# Reshaping a minibinder against a Hyphomicrobiales histidine kinase

The binder covered a mixed surface on a histidine kinase from Hyphomicrobiales: helices bearing both hydrophobic and charged side chains, a connecting loop, and a strand with exposed backbone. The starting design was a helical minibinder of 74 residues. All structures here were computer models, and every effect on binding was predicted from them rather than measured.

Target sequence: MPGLLRPEDLKMISLDAETEEYNRERDLKKKKAQQDKELREAFMSRKVAEKALAIDRVNNAIRIAAQNGQHHLQVITFPSSYCSDGGRRINIADPEWPTTLTGFAKDAYEFYDTELRPLGYKLRAEIISFPGGMPGEVAMSLAW

Starting binder sequence: EEPLWELLGIINDDSVSDPMRQSVNFFLFLVTSDEEVDVFADLLQKLAEQYDPEDIEDFEDAFREYLIEWLRSR

Each candidate carried substitutions in the binder and was compared with the working design, the best one found up to that point.

## F29W

F29, in the binder's second helix, lay against target F43 and F104, and its backbone hydrogen-bonded to target R46. Substituting tryptophan gave a predicted gain and was kept.

The binder settled into a different position. W29 contacted target V48, V58, F104 and F111 and formed hydrogen bonds with the backbone of A49 and V75. The larger indole probably filled this hydrophobic pocket better, while offering a hydrogen-bond donor that phenylalanine lacks.

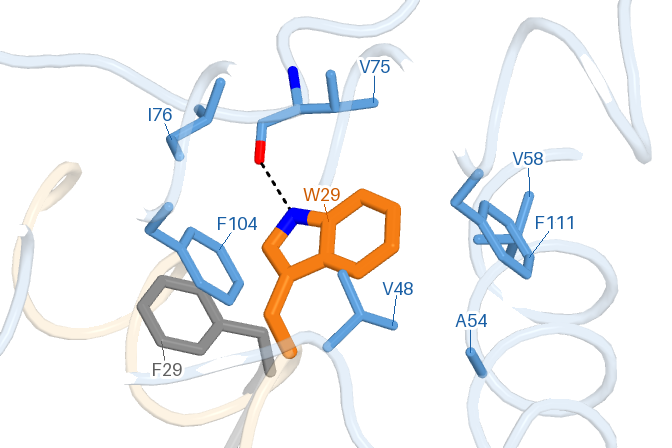
F29W near target V48, V58, V75, F104 and F111, with the old binder laid onto the new pose, the old side chain gray, the new one orange and target residues blue. Here and below, any dashes link polar atoms that lie close in one sampled model; the description keeps to bonds found in a majority of the models.

## N12D

N12, in the binder's first helix, only grazed target I64, A65, Q70 and L73. The aspartate candidate ranked lower and was dropped.

D12 brushed Q70 and L73, and the binder moved, drawing its F26 away from target A42 and F104. A negative charge with no positive partner may have been unwelcome here.

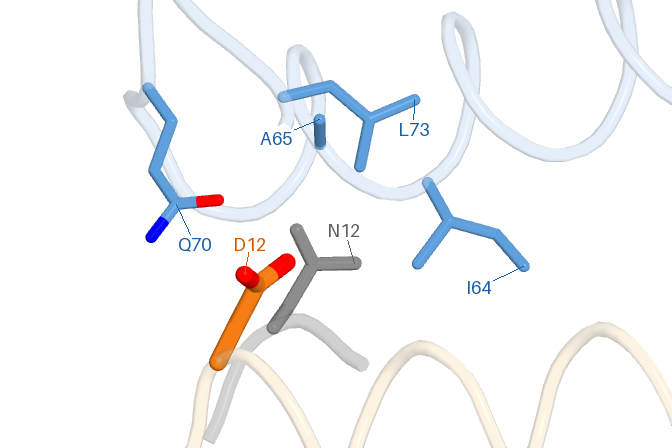
N12D beside target I64, A65, Q70 and L73.

## E2D and D18S

Binder E2, near the amino terminus, had no lasting contact, while D18 in the second helix skimmed target T77, I128 and E137. Together the substitutions were predicted to be deleterious and were discarded.

D2 just reached target N60, and S18 hydrogen-bonded to E137. These look harmless, but binder W29 lost touch with target V48 and F111, which may have outweighed the new bond.

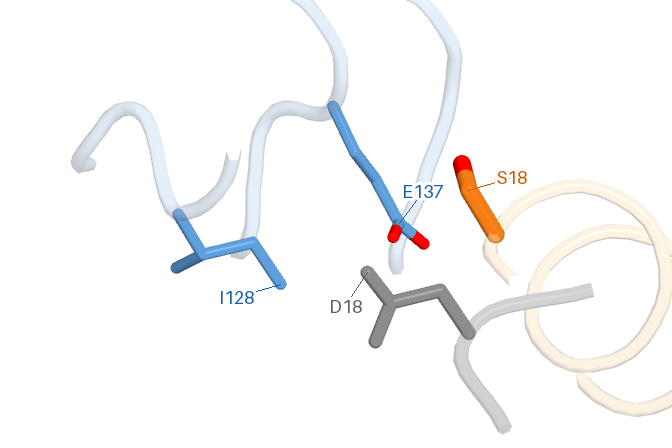
D18S beside target I128 and E137.

## R21G and R64A

R21, in the binder's second helix, hydrogen-bonded to target Q74. R64, in the fourth, formed a salt bridge with target D36 and leaned on L39. Replacing both brought a large predicted loss, and the pair was rejected.

The complex could not be modelled reliably, so no new contacts could be read. Removing both long polar side chains, or weakening a helix with glycine, could have been responsible.

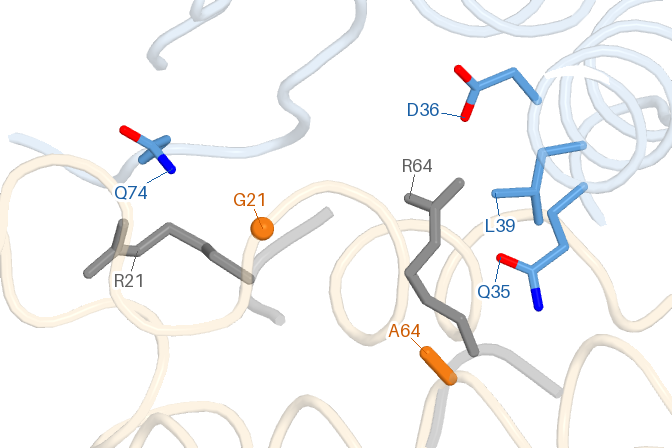
R21G and R64A with target Q35, D36, L39 and Q74.

## L4V and N25S

L4, in the binder's first helix, touched target N60, and N25, in the second, lay against target V75 and I76. With both shortened, predicted binding was greatly improved, and this became the working design.

V4 met target R57, while S25 touched I76 and hydrogen-bonded to the T77 backbone. Binder W5 also gained contact with target A61, A65 and L73. Smaller side chains may have let the helices seat more snugly, though neither substitution was tested alone.

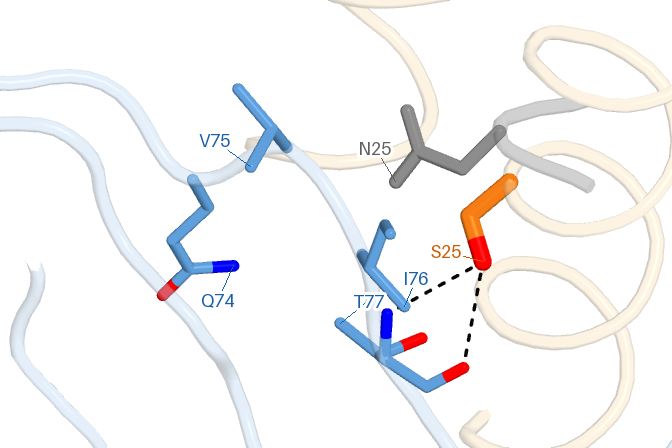
N25S beside target Q74, V75, I76 and T77.

## Q22G and R74Q

Q22, in the binder's second helix, stretched across target T77, F78, P79 and E137. Binder R74, at the carboxyl terminus, scarcely reached target R46. This candidate was predicted to be harmful and was set aside.

Binder Q74 remained as peripheral as the arginine. G22 kept a backbone hydrogen bond to T77 but lost the side-chain packing, and binder R21 lost its salt bridge with E137. Position 22 therefore seemed the likelier cause.

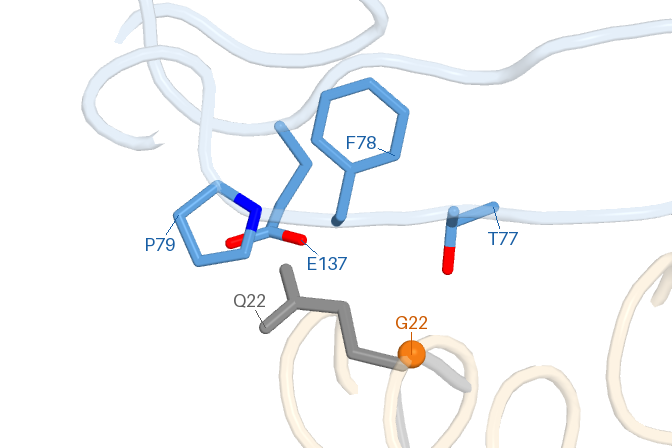
Q22G beside target T77, F78, P79 and E137.

## R21K and I68F

Binder R21 formed a salt bridge with target E137, and I68, in the fourth helix, rested against target Q35 and L39. The double substitution ranked far lower and was not kept.

F68 retained its neighbours and added target E38. K21 touched target T77 but did not bridge to E137, and binder Q22 also lost E137. Lysine may have preserved the charge without the reach of arginine, although the pairing left blame uncertain.

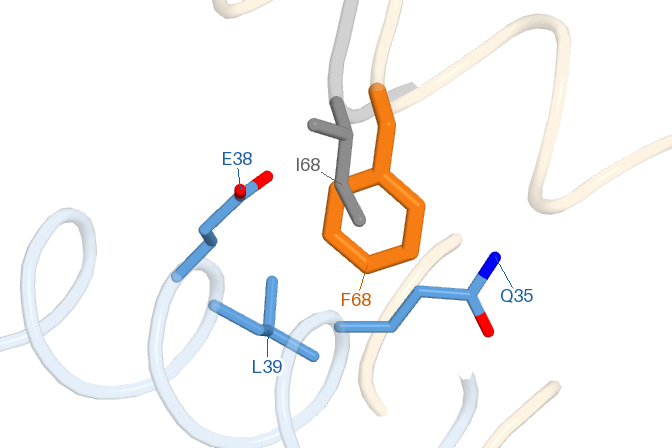
I68F beside target Q35, E38 and L39.

## N12L and L30F

Binder N12 now hydrogen-bonded to the backbone of target Q74, while L30, ending the second helix, contacted target R46 and F104. Predicted binding was sharply reduced, so neither substitution was retained.

L12 lay against target I64 and L73, F30 kept only R46, and the binder was displaced, pulling its W5 off target A61 and A65. Leucine cannot supply the amide's hydrogen bond, and phenylalanine may have crowded position 30.

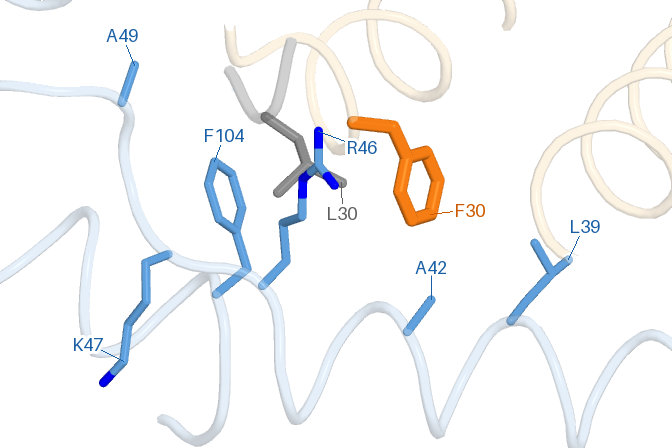
L30F among target L39, A42, R46, K47, A49 and F104.

## Q22S and L30M

Binder Q22 covered target T77, F78, P79 and E137, and L30 sat against target R46 and F104. The result was a predicted loss, and the working design stood.

M30 reproduced the leucine's contacts, whereas S22 held only the backbone bond to T77. The salt bridge from binder R21 to E137 vanished too. Serine was probably too short to stand in for glutamine.

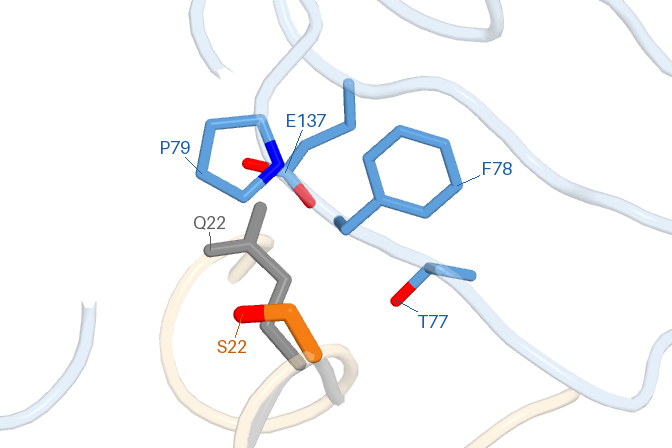
Q22S beside target T77, F78, P79 and E137.

## W5Y and L30K

W5, in the binder's first helix, spanned target A61, I64, A65 and L73, while L30 touched target R46 and F104. The candidate ranked lower and was dropped.

Y5 gave up L73 but hydrogen-bonded to target N68 and Q70. K30 formed a salt bridge with target E50 and bonded to the backbone of A42 and S45. Meanwhile, binder I11 and Q22 lost their backbone bonds to target Q74 and T77. The new polar contacts apparently did not compensate for a looser hold on the strand.

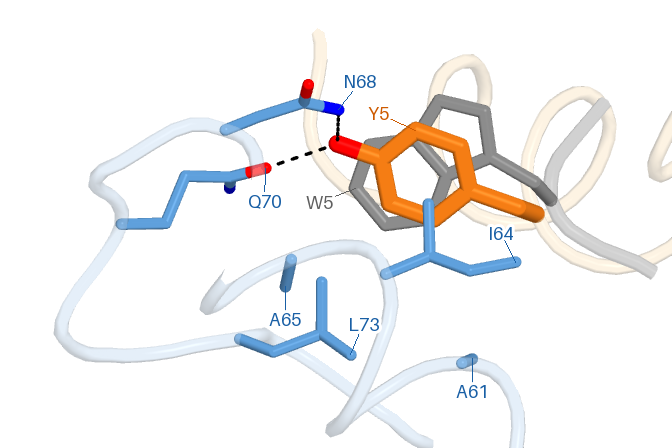
W5Y among target A61, I64, A65, N68, Q70 and L73.

## F26V

F26, in the binder's second helix, nestled among target A42, F43, R46 and F104. Valine was predicted to be strongly deleterious and was rejected.

V26 made only faint contact with F43. This lone substitution suggested that the hollow needed a large hydrophobic group, which a short, branched side chain could not provide.

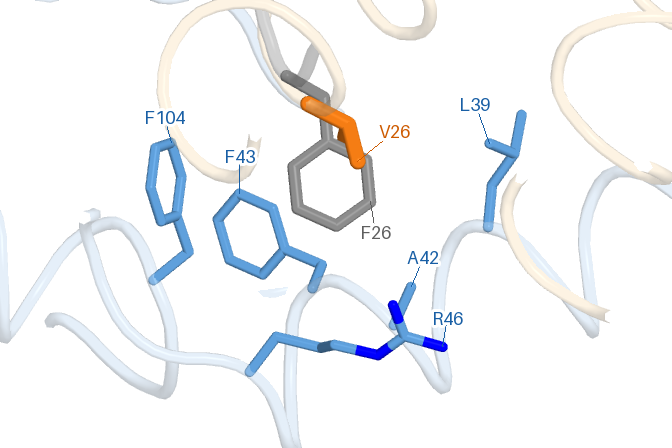
F26V among target L39, A42, F43, R46 and F104.

## D61N and L71Y

In the binder's fourth helix, D61 had no persistent partner, while L71 touched target A42 and made a backbone hydrogen bond to target R46. A large predicted loss followed, and both substitutions were discarded.

N61 gained a backbone bond to target Q35, and Y71 kept the leucine's contacts while adding L39. The contacts did not explain this result.

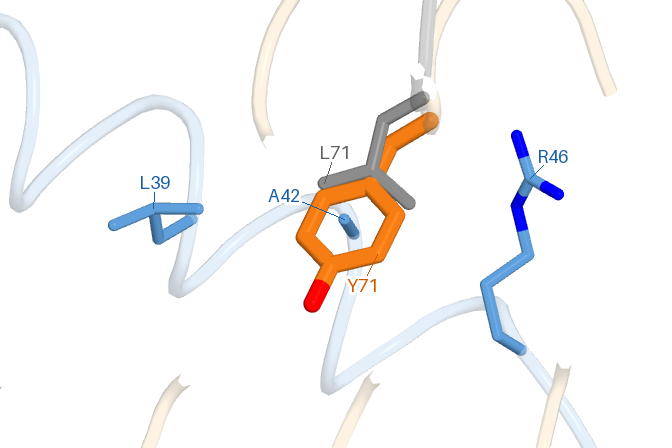
L71Y beside target L39, A42 and R46.

## Q22G

Binder Q22, lying over target T77, F78, P79 and E137, was now substituted on its own. Predicted binding was reduced, so glutamine stayed.

G22 again kept only the backbone bond to T77. Binder R21 lost its bridge to E137, and binder I11 its bond to target Q74. The glutamine probably both covered the strand and steadied neighbouring contacts, and glycine may also have loosened the helix.

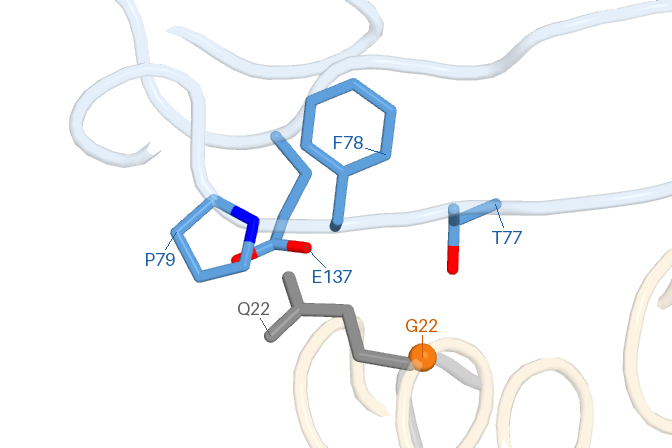
Q22G with target T77, F78, P79 and E137.

## D18I and I68M

Binder D18 hydrogen-bonded to target S129 despite lying near the like-charged E137, and I68 contacted target Q35 and L39. The pair was predicted to be very harmful and was not adopted.

M68 added target E38. I18 lay against target I128 and E137 without the S129 bond, and binder R21 and Q22 both lost E137. Disturbing this polar cluster may have cost more than removing the repulsion saved.

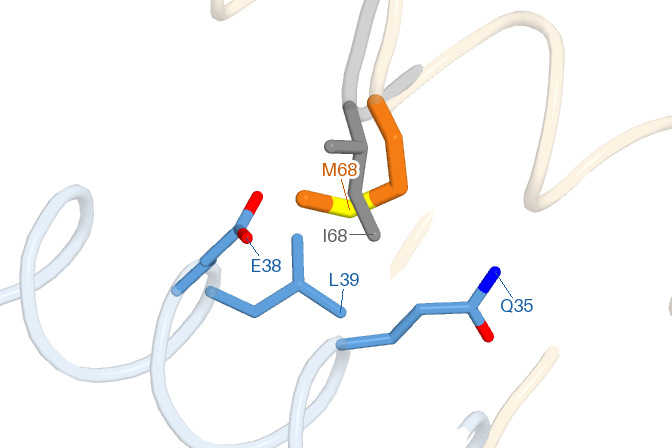
I68M beside target Q35, E38 and L39.

## P19E and I68F

P19, early in the binder's second helix, made no sustained contact, and I68 rested against target Q35 and L39. This combination was predicted to be beneficial and became the working design.

E19 only skirted target D36, F68 extended to E38, and binder E2 gained contacts with target N60 and I64. The ring may have covered the target helix better, or replacing proline may have helped the binder settle. Since I68F had ranked far lower alongside R21K, its companion evidently mattered.

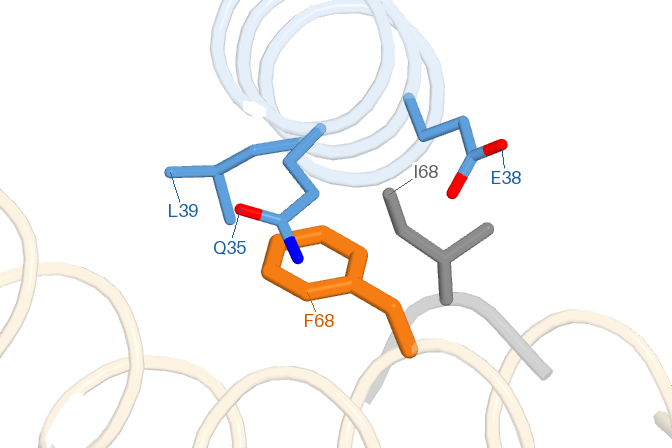
I68F with target Q35, E38 and L39.

## L30S and T32E

Binder L30 contacted target R46 and F104, while T32, in the following loop, lightly touched target L53 and R57. The candidate ranked higher and was carried forward.

S30 kept only F104. E32 lay against target A49 and hydrogen-bonded to the backbone of E50, despite their like charges. A smaller residue at 30 and a new grip on the target loop may have worked together, but their contributions were not separated.

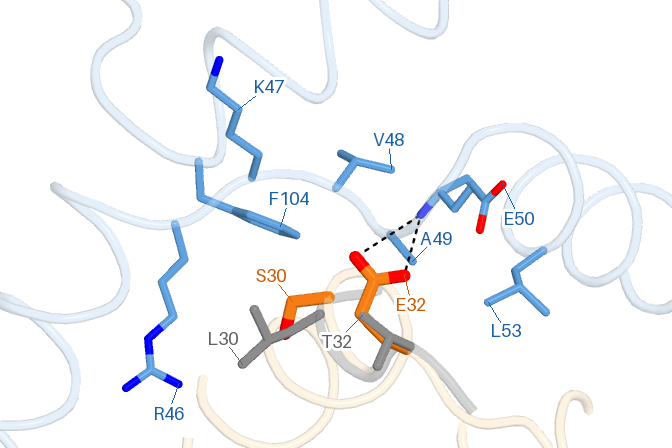
L30S and T32E near target R46, A49, E50, L53 and F104.

## W5Y and Q22G

Binder W5 covered target A61, I64, A65 and L73, and Q22 covered target T77, F78, P79 and E137. Predicted binding fell steeply, leaving the working design in place.

Y5 bonded to target N68 and Q70 but lost A61 and L73, and G22 hardly reached T77. The drop exceeded that for Q22G alone in an earlier design, hinting that tyrosine added a cost by covering less hydrophobic surface.

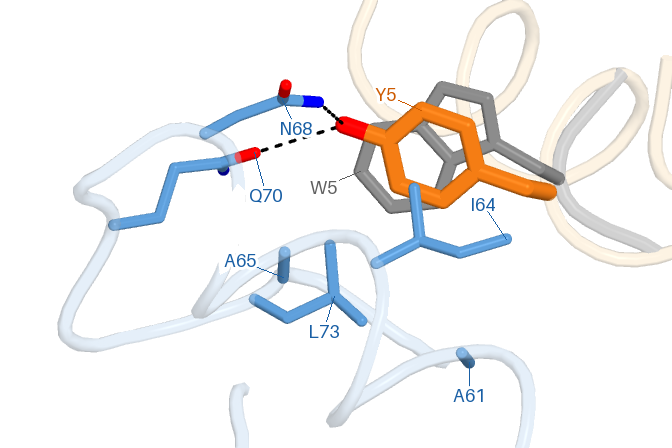
W5Y with target A61, I64, A65, N68, Q70 and L73.

## W29Q and S30M

Binder W29 contacted target R57, V58, V75, I76 and F104 and hydrogen-bonded with the A49 and V75 backbone. Its neighbour S30 touched target F104. Substituting both produced a large predicted loss, and the candidate was rejected.

The binder changed position. Q29 touched I76 and bonded to target T77, while M30 met target A42, F43 and R46. Emptying the tryptophan's pocket was the likeliest cause, though methionine may have contributed.

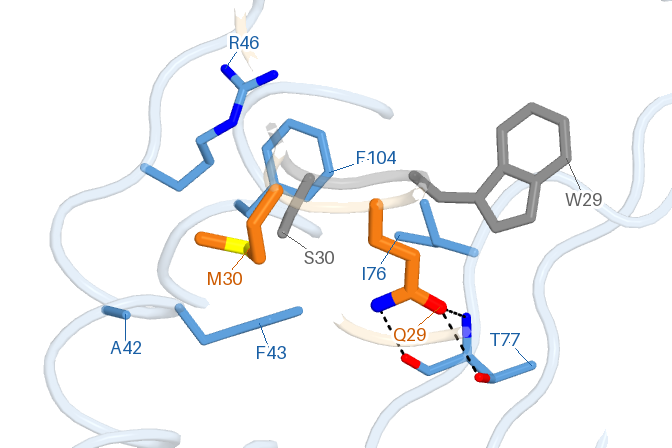
W29Q and S30M near target A42, F43, R46, I76, T77 and F104, with the old binder laid onto the new pose.

## What the target wants from a binder

The best design carried L4V, P19E, N25S, F29W, L30S, T32E and I68F. It ranked far higher than the start, and its interface was predicted with confidence.

Final binder sequence: EEPVWELLGIINDDSVSDEMRQSVSFFLWSVESDEEVDVFADLLQKLAEQYDPEDIEDFEDAFREYLFEWLRSR

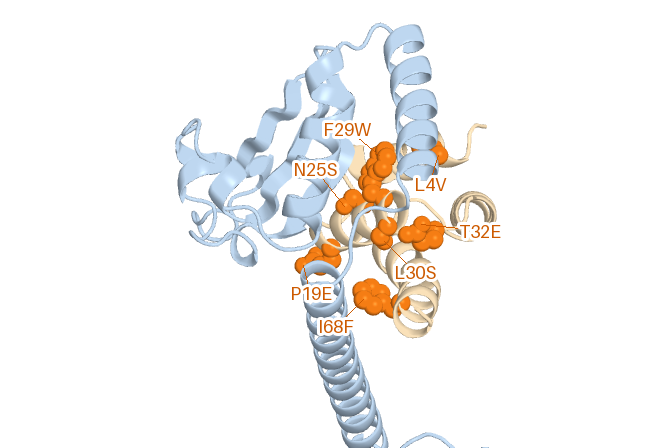
The final complex, with the target pale blue, the binder pale orange and side chains that differ from the start as orange spheres.

The predictions favored large aromatic anchors on the binder: W29 in the pocket by target V58, V75 and F104, and F26 against target A42, F43 and F104. Both were supported by single substitutions. Paired substitutions also pointed to W5 over target A61, I64, A65 and L73.

Along the target's strands, the models preferred polar binder residues: N12 bonding to the Q74 backbone, D18 to S129, R21 bridging to E137, and Q22 lying across T77 to P79. Small side chains at binder positions 4, 25 and 30, glutamate at 19 and 32, and phenylalanine at 68 were favored only as members of pairs.

The predictions argued against shrinking the aromatic anchors, shortening binder Q22, placing aspartate at position 12, or breaking the R21 salt bridge. Extra hydrogen bonds elsewhere did not reliably make up for lost packing or a weaker hold on the target's strands.